# Mutating a helical minibinder against a JAB domain-containing protein

The target was a JAB domain-containing protein from Gammaproteobacteria.

Target sequence: MSVKFNVCENSCDYTLTGSVNELEIIEFANILSKKKLQKGQFITSSCDIKMHLQCLLSDLDYEIFGVVFLTNQNQIIESKQLFRGTINAASVYPREVVKEALFLGANSVIFYHNHPSGMTQPSAADKAITNKLVSALKLVDIDVLDHIVVGFEGCFSFSENGIL

Starting binder sequence: SRLLRRIEVLISYIYEVIAEFPEEEQKIYSKEIREYVEDFYRNHSLEDPKKLRKFQRALIEIMSILEEKLEEVRNQ

Computed backbone of the complex, before any changes:
Amino acid sequence: MSVKFNVCENSCDYTLTGSVNELEIIEFANILSKKKLQKGQFITSSCDIKMHLQCLLSDLDYEIFGVVFLTNQNQIIESKQLFRGTINAASVYPREVVKEALFLGANSVIFYHNHPSGMTQPSAADKAITNKLVSALKLVDIDVLDHIVVGFEGCFSFSENGIL
Amino acid sequence: SRLLRRIEVLISYIYEVIAEFPEEEQKIYSKEIREYVEDFYRNHSLEDPKKLRKFQRALIEIMSILEEKLEEVRNQ
């Protein structure tokens, strides 16, 4: 945690103890975004999670696929990055997602992955693996709330675009 | 019940993992899993949620152990 940013009581506002450079601002934004994905935080809308995922994932030069595991009250149990590399049916295993969801006692999940190209539009492979994951989790009564694709200049939400 | 469905899905996934082993190991692990599951159903009430949750956790651990062993076989 940077010592240059002090939280104001009862708010999301911060005061500065001195000058900050661009890197310090980026590092603090990453710290805040990690805190918003921590155990116990509530997810109230896709808008909440998109901004934090973009902050954490947009600069990666490799693809990752992650899952936010939630209680029945949409409280975060855990966020895990489960798969690394090109995201498709050969690299994303529904049984591993189900195993983790059952281990954690999740009621619902949000998927996320990034495109190092910066483009947010999901590929046919992204849509196909999402459908497979939804079907697998349905067998164990776990809801898939959304799938967020993180690009350079924004995010794509499957739910907001009517494909989930 | 919901717990029984989850247990059945986990057992199915365990057999999927076993199917990726060489044939000799498939026979060994399939026999061991069959006997373990049969022993549980023989010796426990399927309506006791505490016993079922404990069994579910054990199956998750077994699946993880088998996946580790599979990676070792593939790296030989």

All structures and binding effects described here were computed, and confirming them would take experiments.

## R5N/Y13F/Q56Y/E67D

The variant R5N/Y13F/Q56Y/E67D was predicted to be a far poorer binder than the starting design. It had no reliable modelled pose, leaving only the old contacts as clues. Binder R5 and E67 had formed salt bridges with target D141 and K99, respectively. Asparagine lacks arginine's charge and aspartate is shorter than glutamate, so both pairings may have suffered. Binder Y13, which had rested against target R95 and V98, lost its hydroxyl, while Q56 had only grazed target L102. The starting design remained the parent sequence, the best design so far and the basis for further mutations.

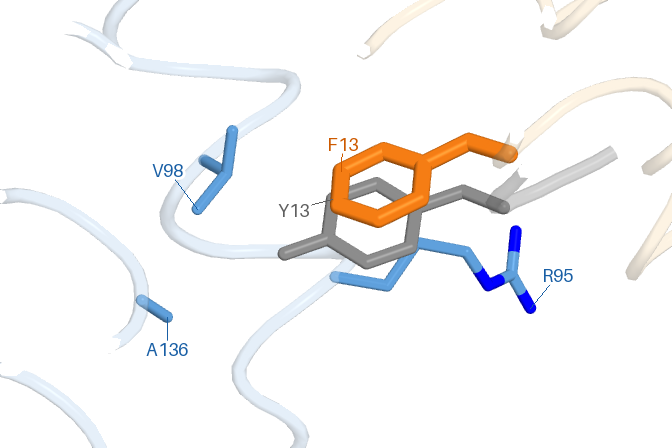
Y13F near target R95, V98 and A136, with the old side chain in gray, the new one in orange and target residues in blue. Each close-up shows one of several predicted models, with close polar atoms joined by dashes; the description keeps to bonds found in a majority of the models.

## R2Q/L10F/E20T/M63L

Together, R2Q/L10F/E20T/M63L were predicted to impair binding severely, and no dependable complex emerged. Binder R2 and E20 lost the charges that had paired with target D141 and R95. Binder L10, against target L102, became a bulkier ring, and the flexible M63, alongside target R95 and K99, became branched. Either lost attraction or altered shape could have been responsible.

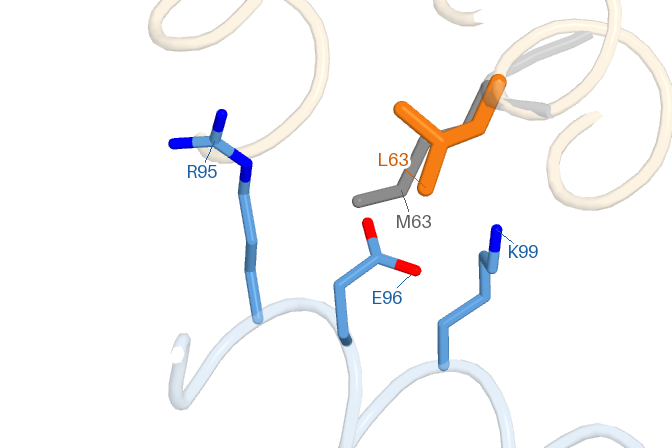
M63L beside target R95, E96 and K99, with the variant overlaid on the parent's pose.

## R5F/R6M/V9A/Y13F

The combination R5F/R6M/V9A/Y13F was predicted to be very harmful, and its placement was uncertain. All four mutations lay in binder helix 1. There, R5 had paired with target D141, and R6 had touched target L102 and V140 while hydrogen bonding to the V140 backbone. Their nonpolar replacements could supply neither polar interaction. The other two mutations trimmed side chains that had met target V140, R95 and V98, possibly loosening the fit.

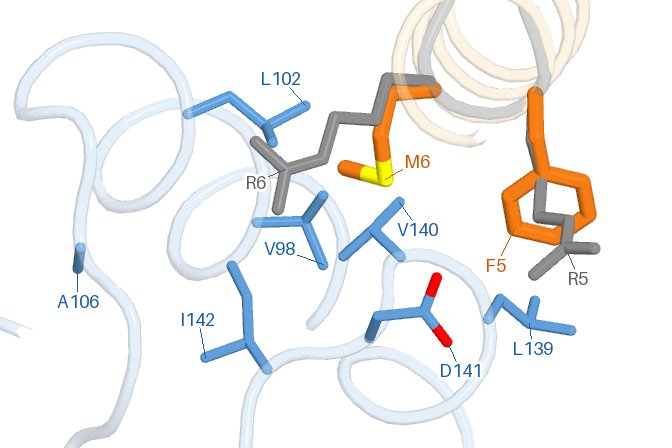
R6M and R5F, placed on the parent's pose, near target L102, V140 and D141.

## M63F/E67K

Predicted binding fell sharply with M63F/E67K, and the binder found no convincing position. In helix 3 of the parent sequence, M63 had lain against target R95 and K99, and E67 had paired with K99 despite the nearby negative charge of target E96. A lysine might have suited E96, but it probably exchanged attraction to K99 for repulsion. The rigid phenylalanine may also have fitted poorly.

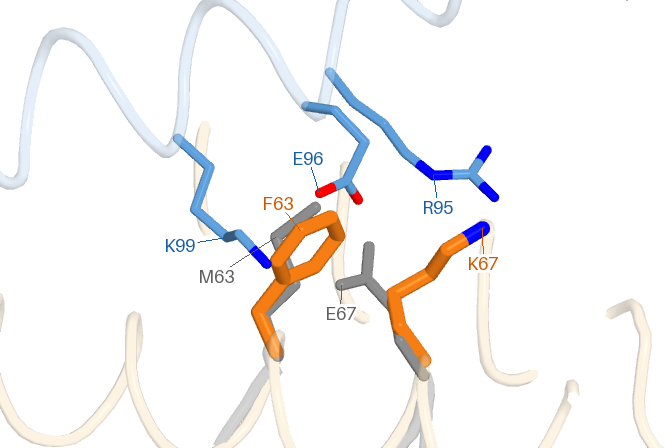
M63F and E67K with target R95, E96 and K99, superimposed on the parent's pose.

## R5Y/M63E

R5Y/M63E gave a much poorer predicted binder, with no trustworthy pose. Tyrosine could not reproduce the salt bridge from binder R5 to target D141. Glutamate at binder position 63 might look attractive beside target R95 and K99, but methionine had made packing contacts there. Arginine and lysine have long hydrocarbon stems, so a neighbouring position does not necessarily reward a negative charge.

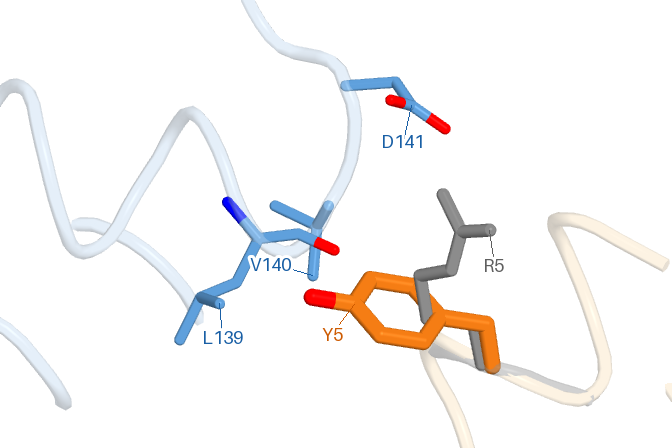
R5Y near target L139, V140 and D141, shown in the parent's pose.

## V9T/I60L

The pair V9T/I60L was predicted to be strongly harmful. Binder T9 still touched target V140, and L60 retained the contacts of isoleucine with target K99, L102 and F103. Elsewhere, binder R2 lost its salt bridge to target D141, and binder S64 its hydrogen bond to target K99. Added polarity or different branching may have nudged the helices, although the contacts at the mutated positions did not explain so large a drop.

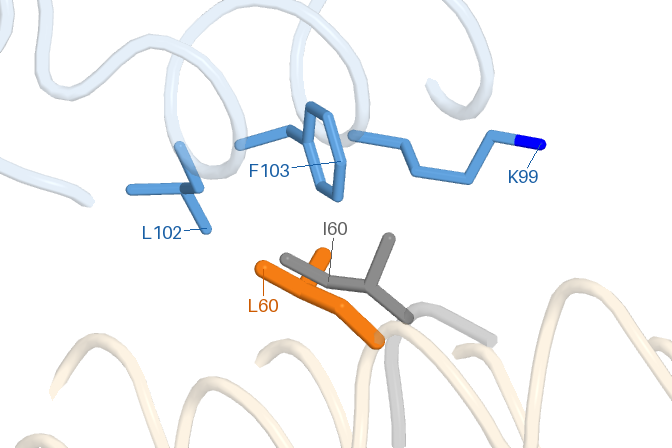
I60L beside target K99, L102 and F103.

## R5Y/R6L

With R5Y/R6L, binding was expected to be greatly impaired, and the complex could not be modelled reliably. The two binder arginines had supplied a salt bridge to target D141 and a hydrogen bond to the backbone of target V140. Leucine might still have packed against target L102, but its side chain cannot donate a hydrogen bond. This edge of the site seemed to need polar partners.

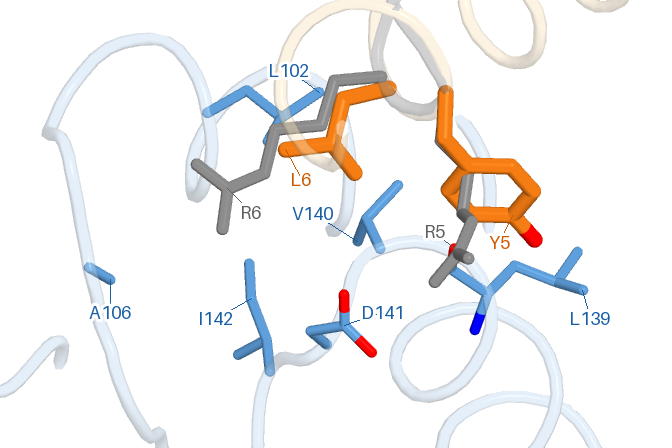
R6L and R5Y overlaid on the parent's pose, near target L102, V140 and D141.

## R2E/I60K

R2E/I60K was a far poorer predicted binder, whose orientation remained unresolved. The first mutation put a negative charge where binder R2 had paired with the negative target D141. The second put a positive charge where binder I60 had nestled against target K99, L102 and F103. Repulsion was plausible at both sites, as was a cost for withdrawing lysine from water.

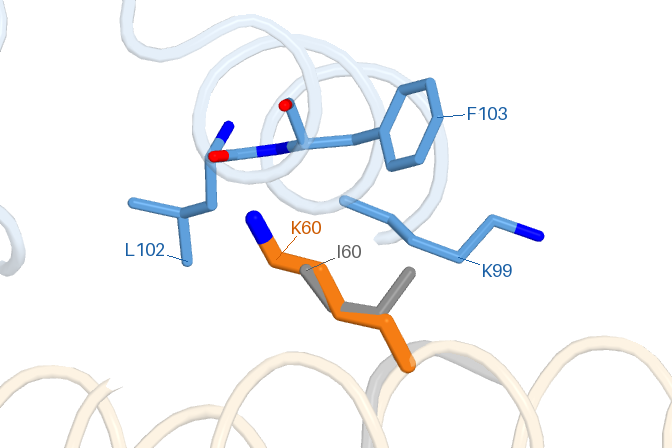
I60K among target K99, L102 and F103, with the variant set on the parent's pose.

## R2K/E67H

The mutations R2K/E67H were predicted to impair binding greatly and yielded no credible pose. Lysine kept the charge that had faced target D141, but it lacks arginine's reach and broad hydrogen-bonding head. Histidine, mostly uncharged at neutral pH, was probably a weaker partner for target K99 than binder E67 had been.

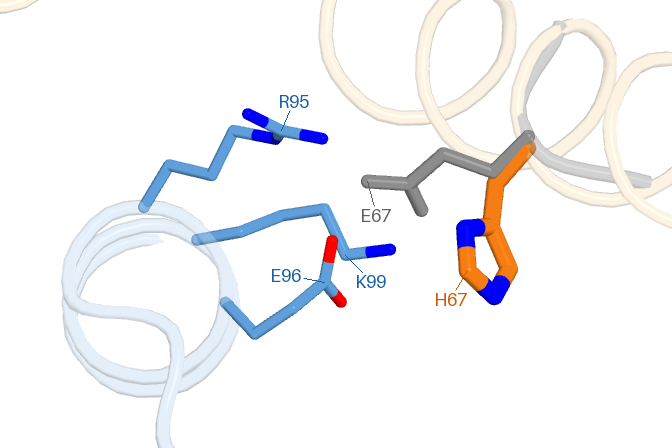
E67H near target R95, E96 and K99, superimposed on the parent's pose.

## V9G/Y13L

V9G/Y13L was predicted to be harmless, leaving binding about the same. Binder V9 had packed against target V140, whereas G9 only brushed it and target L139. Binder L13 kept the tyrosine's contact with target V98 and exchanged target R95 for L139.

Elsewhere, binder R2 gained packing and hydrogen bonds with target N107, while binder E16 lost its salt bridge to target R95 and binder I60 its contact with target F103. Gains and losses may have cancelled. Neither mutation was carried forward.

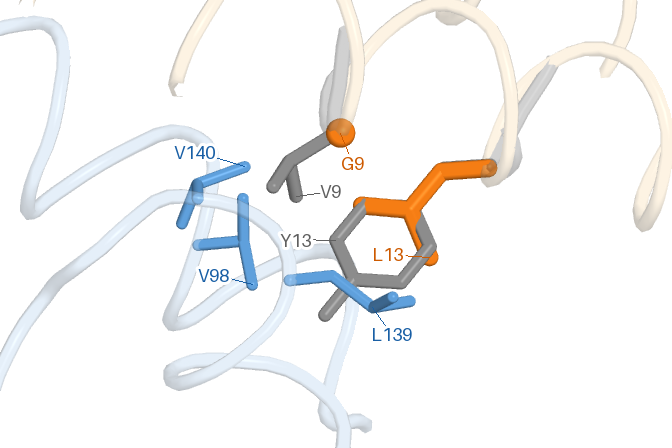
Y13L and V9G near target V98, L139 and V140, with the old binder overlaid on the new pose.

## R2M/E67R

Introducing R2M/E67R was predicted to be highly harmful, and no clear binding arrangement remained. Methionine removed the charge that binder R2 had offered target D141. Arginine reversed the charge of binder E67, the partner of target K99. As with E67K, any attraction to target E96 was apparently insufficient to rescue the variant.

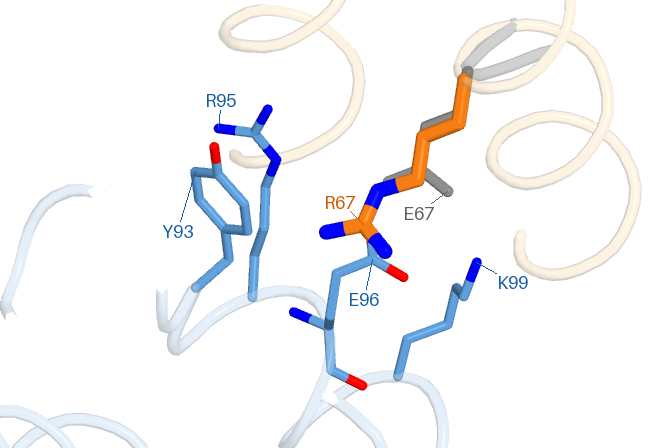
E67R with target Y93, R95, E96 and K99, shown in the parent's pose.

## R6Q/S12M/Q56M/S64N

The combination R6Q/S12M/Q56M/S64N was predicted to improve binding. Binder M56 packed against target L102, which glutamine had scarcely reached, plausibly covering more of that hydrophobic surface. Binder Q6 preserved the arginine's contacts with target L102 and V140, including the backbone hydrogen bond, suggesting that this position did not require a charge. Binder N64 kept the hydrogen bond to target K99, and position 12 made no consistent contact before or after.

Binder R57 gained a hydrogen bond to the backbone of target F103. Binder R2 traded its salt bridge with target D141 for hydrogen bonds to that residue's backbone and to target N107, while binder V17 and E20 lost their hold on target R95. No single mutation could be credited, and all four entered the new parent sequence.

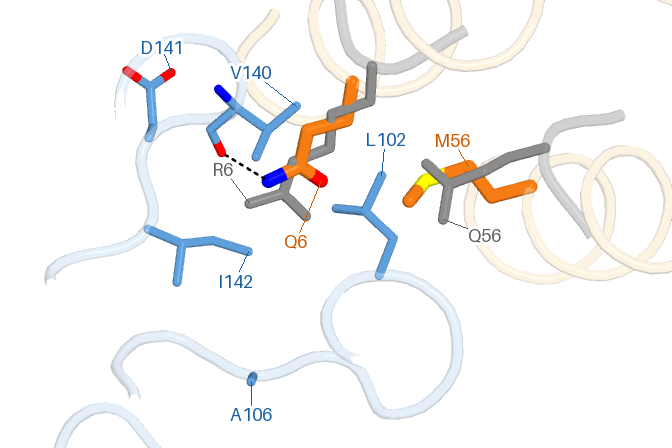
R6Q and Q56M near target L102, A106, V140 and D141.

## Q6R/Y13L/E47D/M56Q

Against the updated parent sequence, Q6R/Y13L/E47D/M56Q was a much poorer predicted binder and could not be placed with confidence. Two mutations restored starting residues, with M56Q probably giving up the packing against target L102. Binder Y13L, tolerated earlier alongside V9G, removed the ring that had met target R95 and V98, and its effect may have depended on its neighbours. Binder E47 sat in a loop without persistent target contact. These contacts did not fully explain the size of the loss.

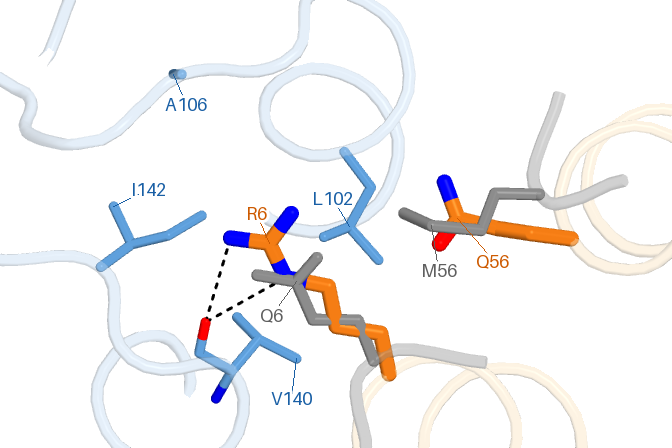
Q6R and M56Q with target L102, A106, V140 and I142.

## R2K/Q6G/M56E/E67Q

R2K/Q6G/M56E/E67Q was predicted to be very harmful, leaving the pose in doubt. Lysine may not have matched the hydrogen bonds from binder R2 to target N107 and D141, and glycine removed the side chain that had met target L102 and V140. Glutamate brought a charge to where binder M56 had covered target L102. Glutamine neutralized binder E67, which in this parent sequence had paired with both target R95 and K99.

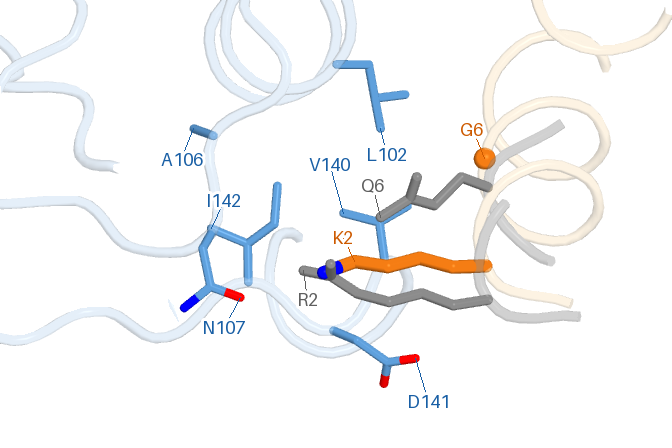
R2K and Q6G near target L102, N107, V140 and D141.

## Q6I/V17Y/E61W/M63W

Modelled binding was severely impaired by Q6I/V17Y/E61W/M63W, with no well-defined complex. Isoleucine lacks the amide with which binder Q6 could hydrogen bond to the target V140 backbone. Binder V17 and E61 had only skimmed target R95 and F103, respectively, while M63 had already packed against target R95 and K99. Three large aromatic side chains may have crowded the interface.

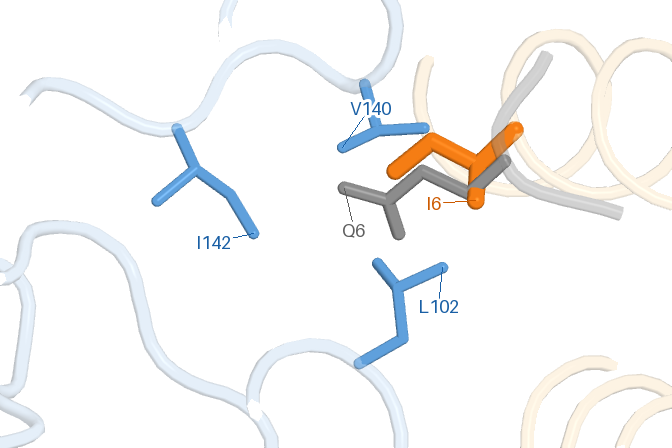
Q6I beside target L102, V140 and I142.

## Y13W/R53F

The pair Y13W/R53F was predicted to be helpful. Binder W13 retained the contacts with target R95 and V98, perhaps covering them better with its broader ring. In binder helix 3, R53 had lightly brushed target residues L102 through G105, whereas F53 settled against G105. Glycine has no side chain, so it can expose backbone on which a flat ring can rest.

Binder R2 also gained a hydrogen bond to the backbone of target A106, while binder M63 and E67 lost their contacts with target R95. Either mutation could have driven the gain, and both joined the parent sequence.

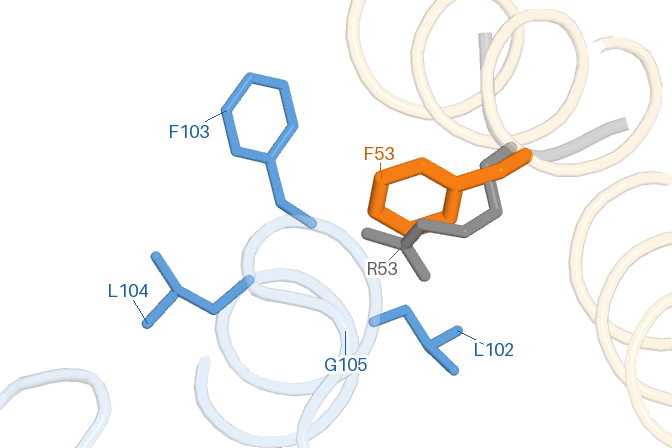
R53F near target L102, F103, L104 and G105.

## R2K/V9K/E16Q/E67Q

R2K/V9K/E16Q/E67Q produced a far poorer predicted binder than this parent sequence, without a dependable pose. The glutamines removed the charges that had paired with target R95 and K99, and binder K9 put a charge where valine had touched the nonpolar target V140. R2K may also have disturbed the hydrogen bonds to the backbone of target A106 and D141. A more positive binder face was probably a poor match for the target's R95 and K99.

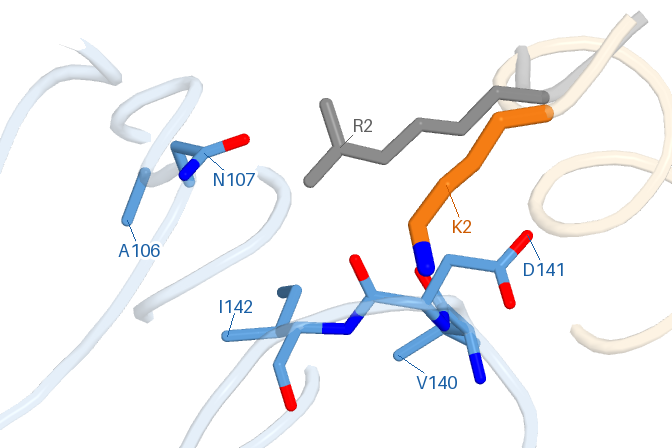
R2K near target A106, N107 and D141, overlaid on the parent's pose.

## R2N/L10V/E16D/I60K

The set R2N/L10V/E16D/I60K was predicted to impair binding drastically, and its position on the target was uncertain. Binder residues 2, 10 and 16 all became shorter and may have fallen out of reach of their respective target partners, the A106 and D141 backbones, L102 and R95. I60K again brought a positive charge to target K99 and the hydrophobic L102 and F103.

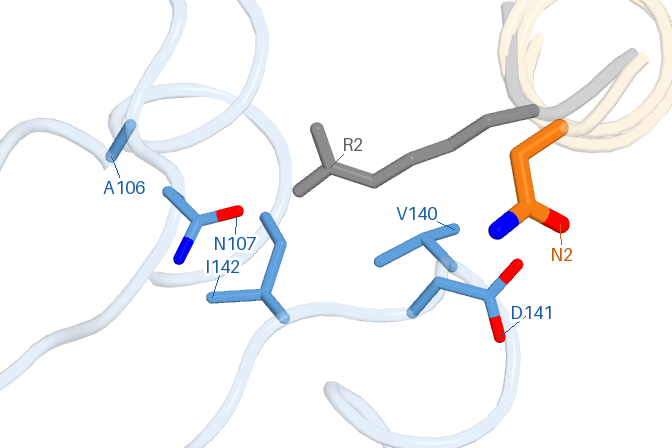
R2N with target A106, N107 and D141, placed on the parent's pose.

## R2K/R5V/Q6M/I60W

In combination, R2K/R5V/Q6M/I60W were predicted to be strongly harmful, and no reliable pose was found. Valine could not keep the salt bridge to target D141, nor could a methionine side chain donate a hydrogen bond to target V140. Lysine altered the binder's partner for the target A106 and D141 backbones. Tryptophan may have been too large for the space binder I60 had filled among target K99, L102 and F103.

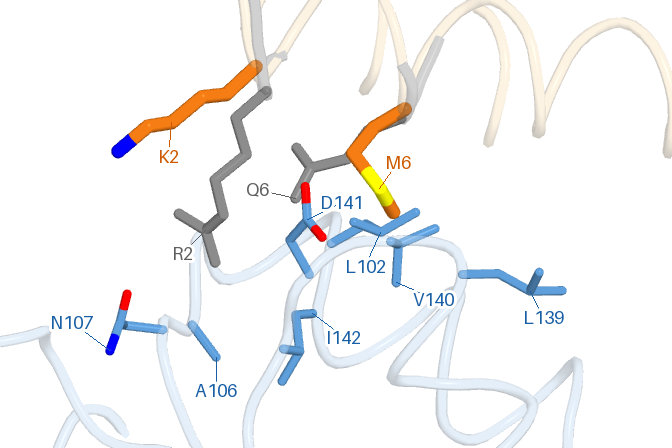
R2K and Q6M near target L102, A106, V140 and D141, shown in the parent's pose.

## The final design and what the predictions favored

The best design was the Y13W/R53F variant, carrying R6Q/S12M/Y13W/R53F/Q56M/S64N in all. It was a far better predicted binder than the start, with a confidently modelled interface.

Final binder sequence: SRLLRQIEVLIMWIYEVIAEFPEEEQKIYSKEIREYVEDFYRNHSLEDPKKLFKFMRALIEIMNILEEKLEEVRNQ

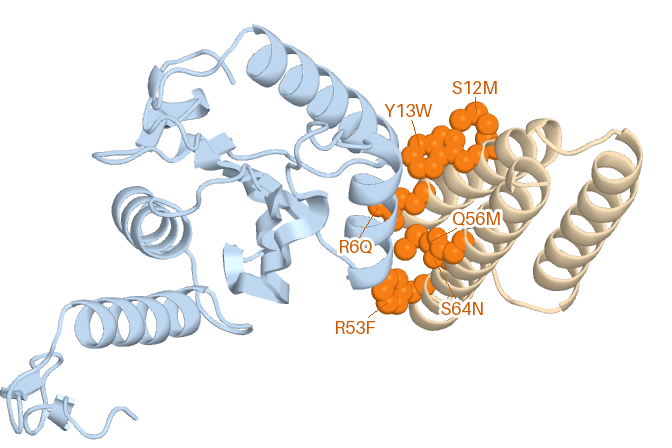
The final complex, with the target in pale blue, the binder in pale orange and side chains that differ from the start as orange spheres.

Every variant combined mutations, so preferences at single positions remain inferences. At the centre of the site, the predictions favored nonpolar cover for the target helix: binder L10 and M56 on target L102, I60 among target K99, L102 and F103, and M63 along target K99. Aromatic rings suited binder position 13, against target R95 and V98, and position 53, against target G105. Binder V9 covered target V140, although glycine was tolerated there alongside Y13L.

Around this centre, the predictions favored specific polar partners. At one end were arginines at binder positions 2 and 5 for target A106 and D141, and a hydrogen-bond donor at position 6 for the target V140 backbone. At the other were glutamates at binder positions 16 and 67 for target R95 and K99, and a small polar residue at 64 for K99. Binder R57 added a hydrogen bond to the target F103 backbone.

The predictions argued against replacing binder R2, R5, E16 or E67, even with similar residues, and against making position 6 nonpolar. They also disfavored charges at the packing positions 9, 56, 60 and 63, and changes of shape at 10, 60 and 63. Both predicted improvements preserved most existing contacts while turning a glancing contact on binder helix 3 into nonpolar packing.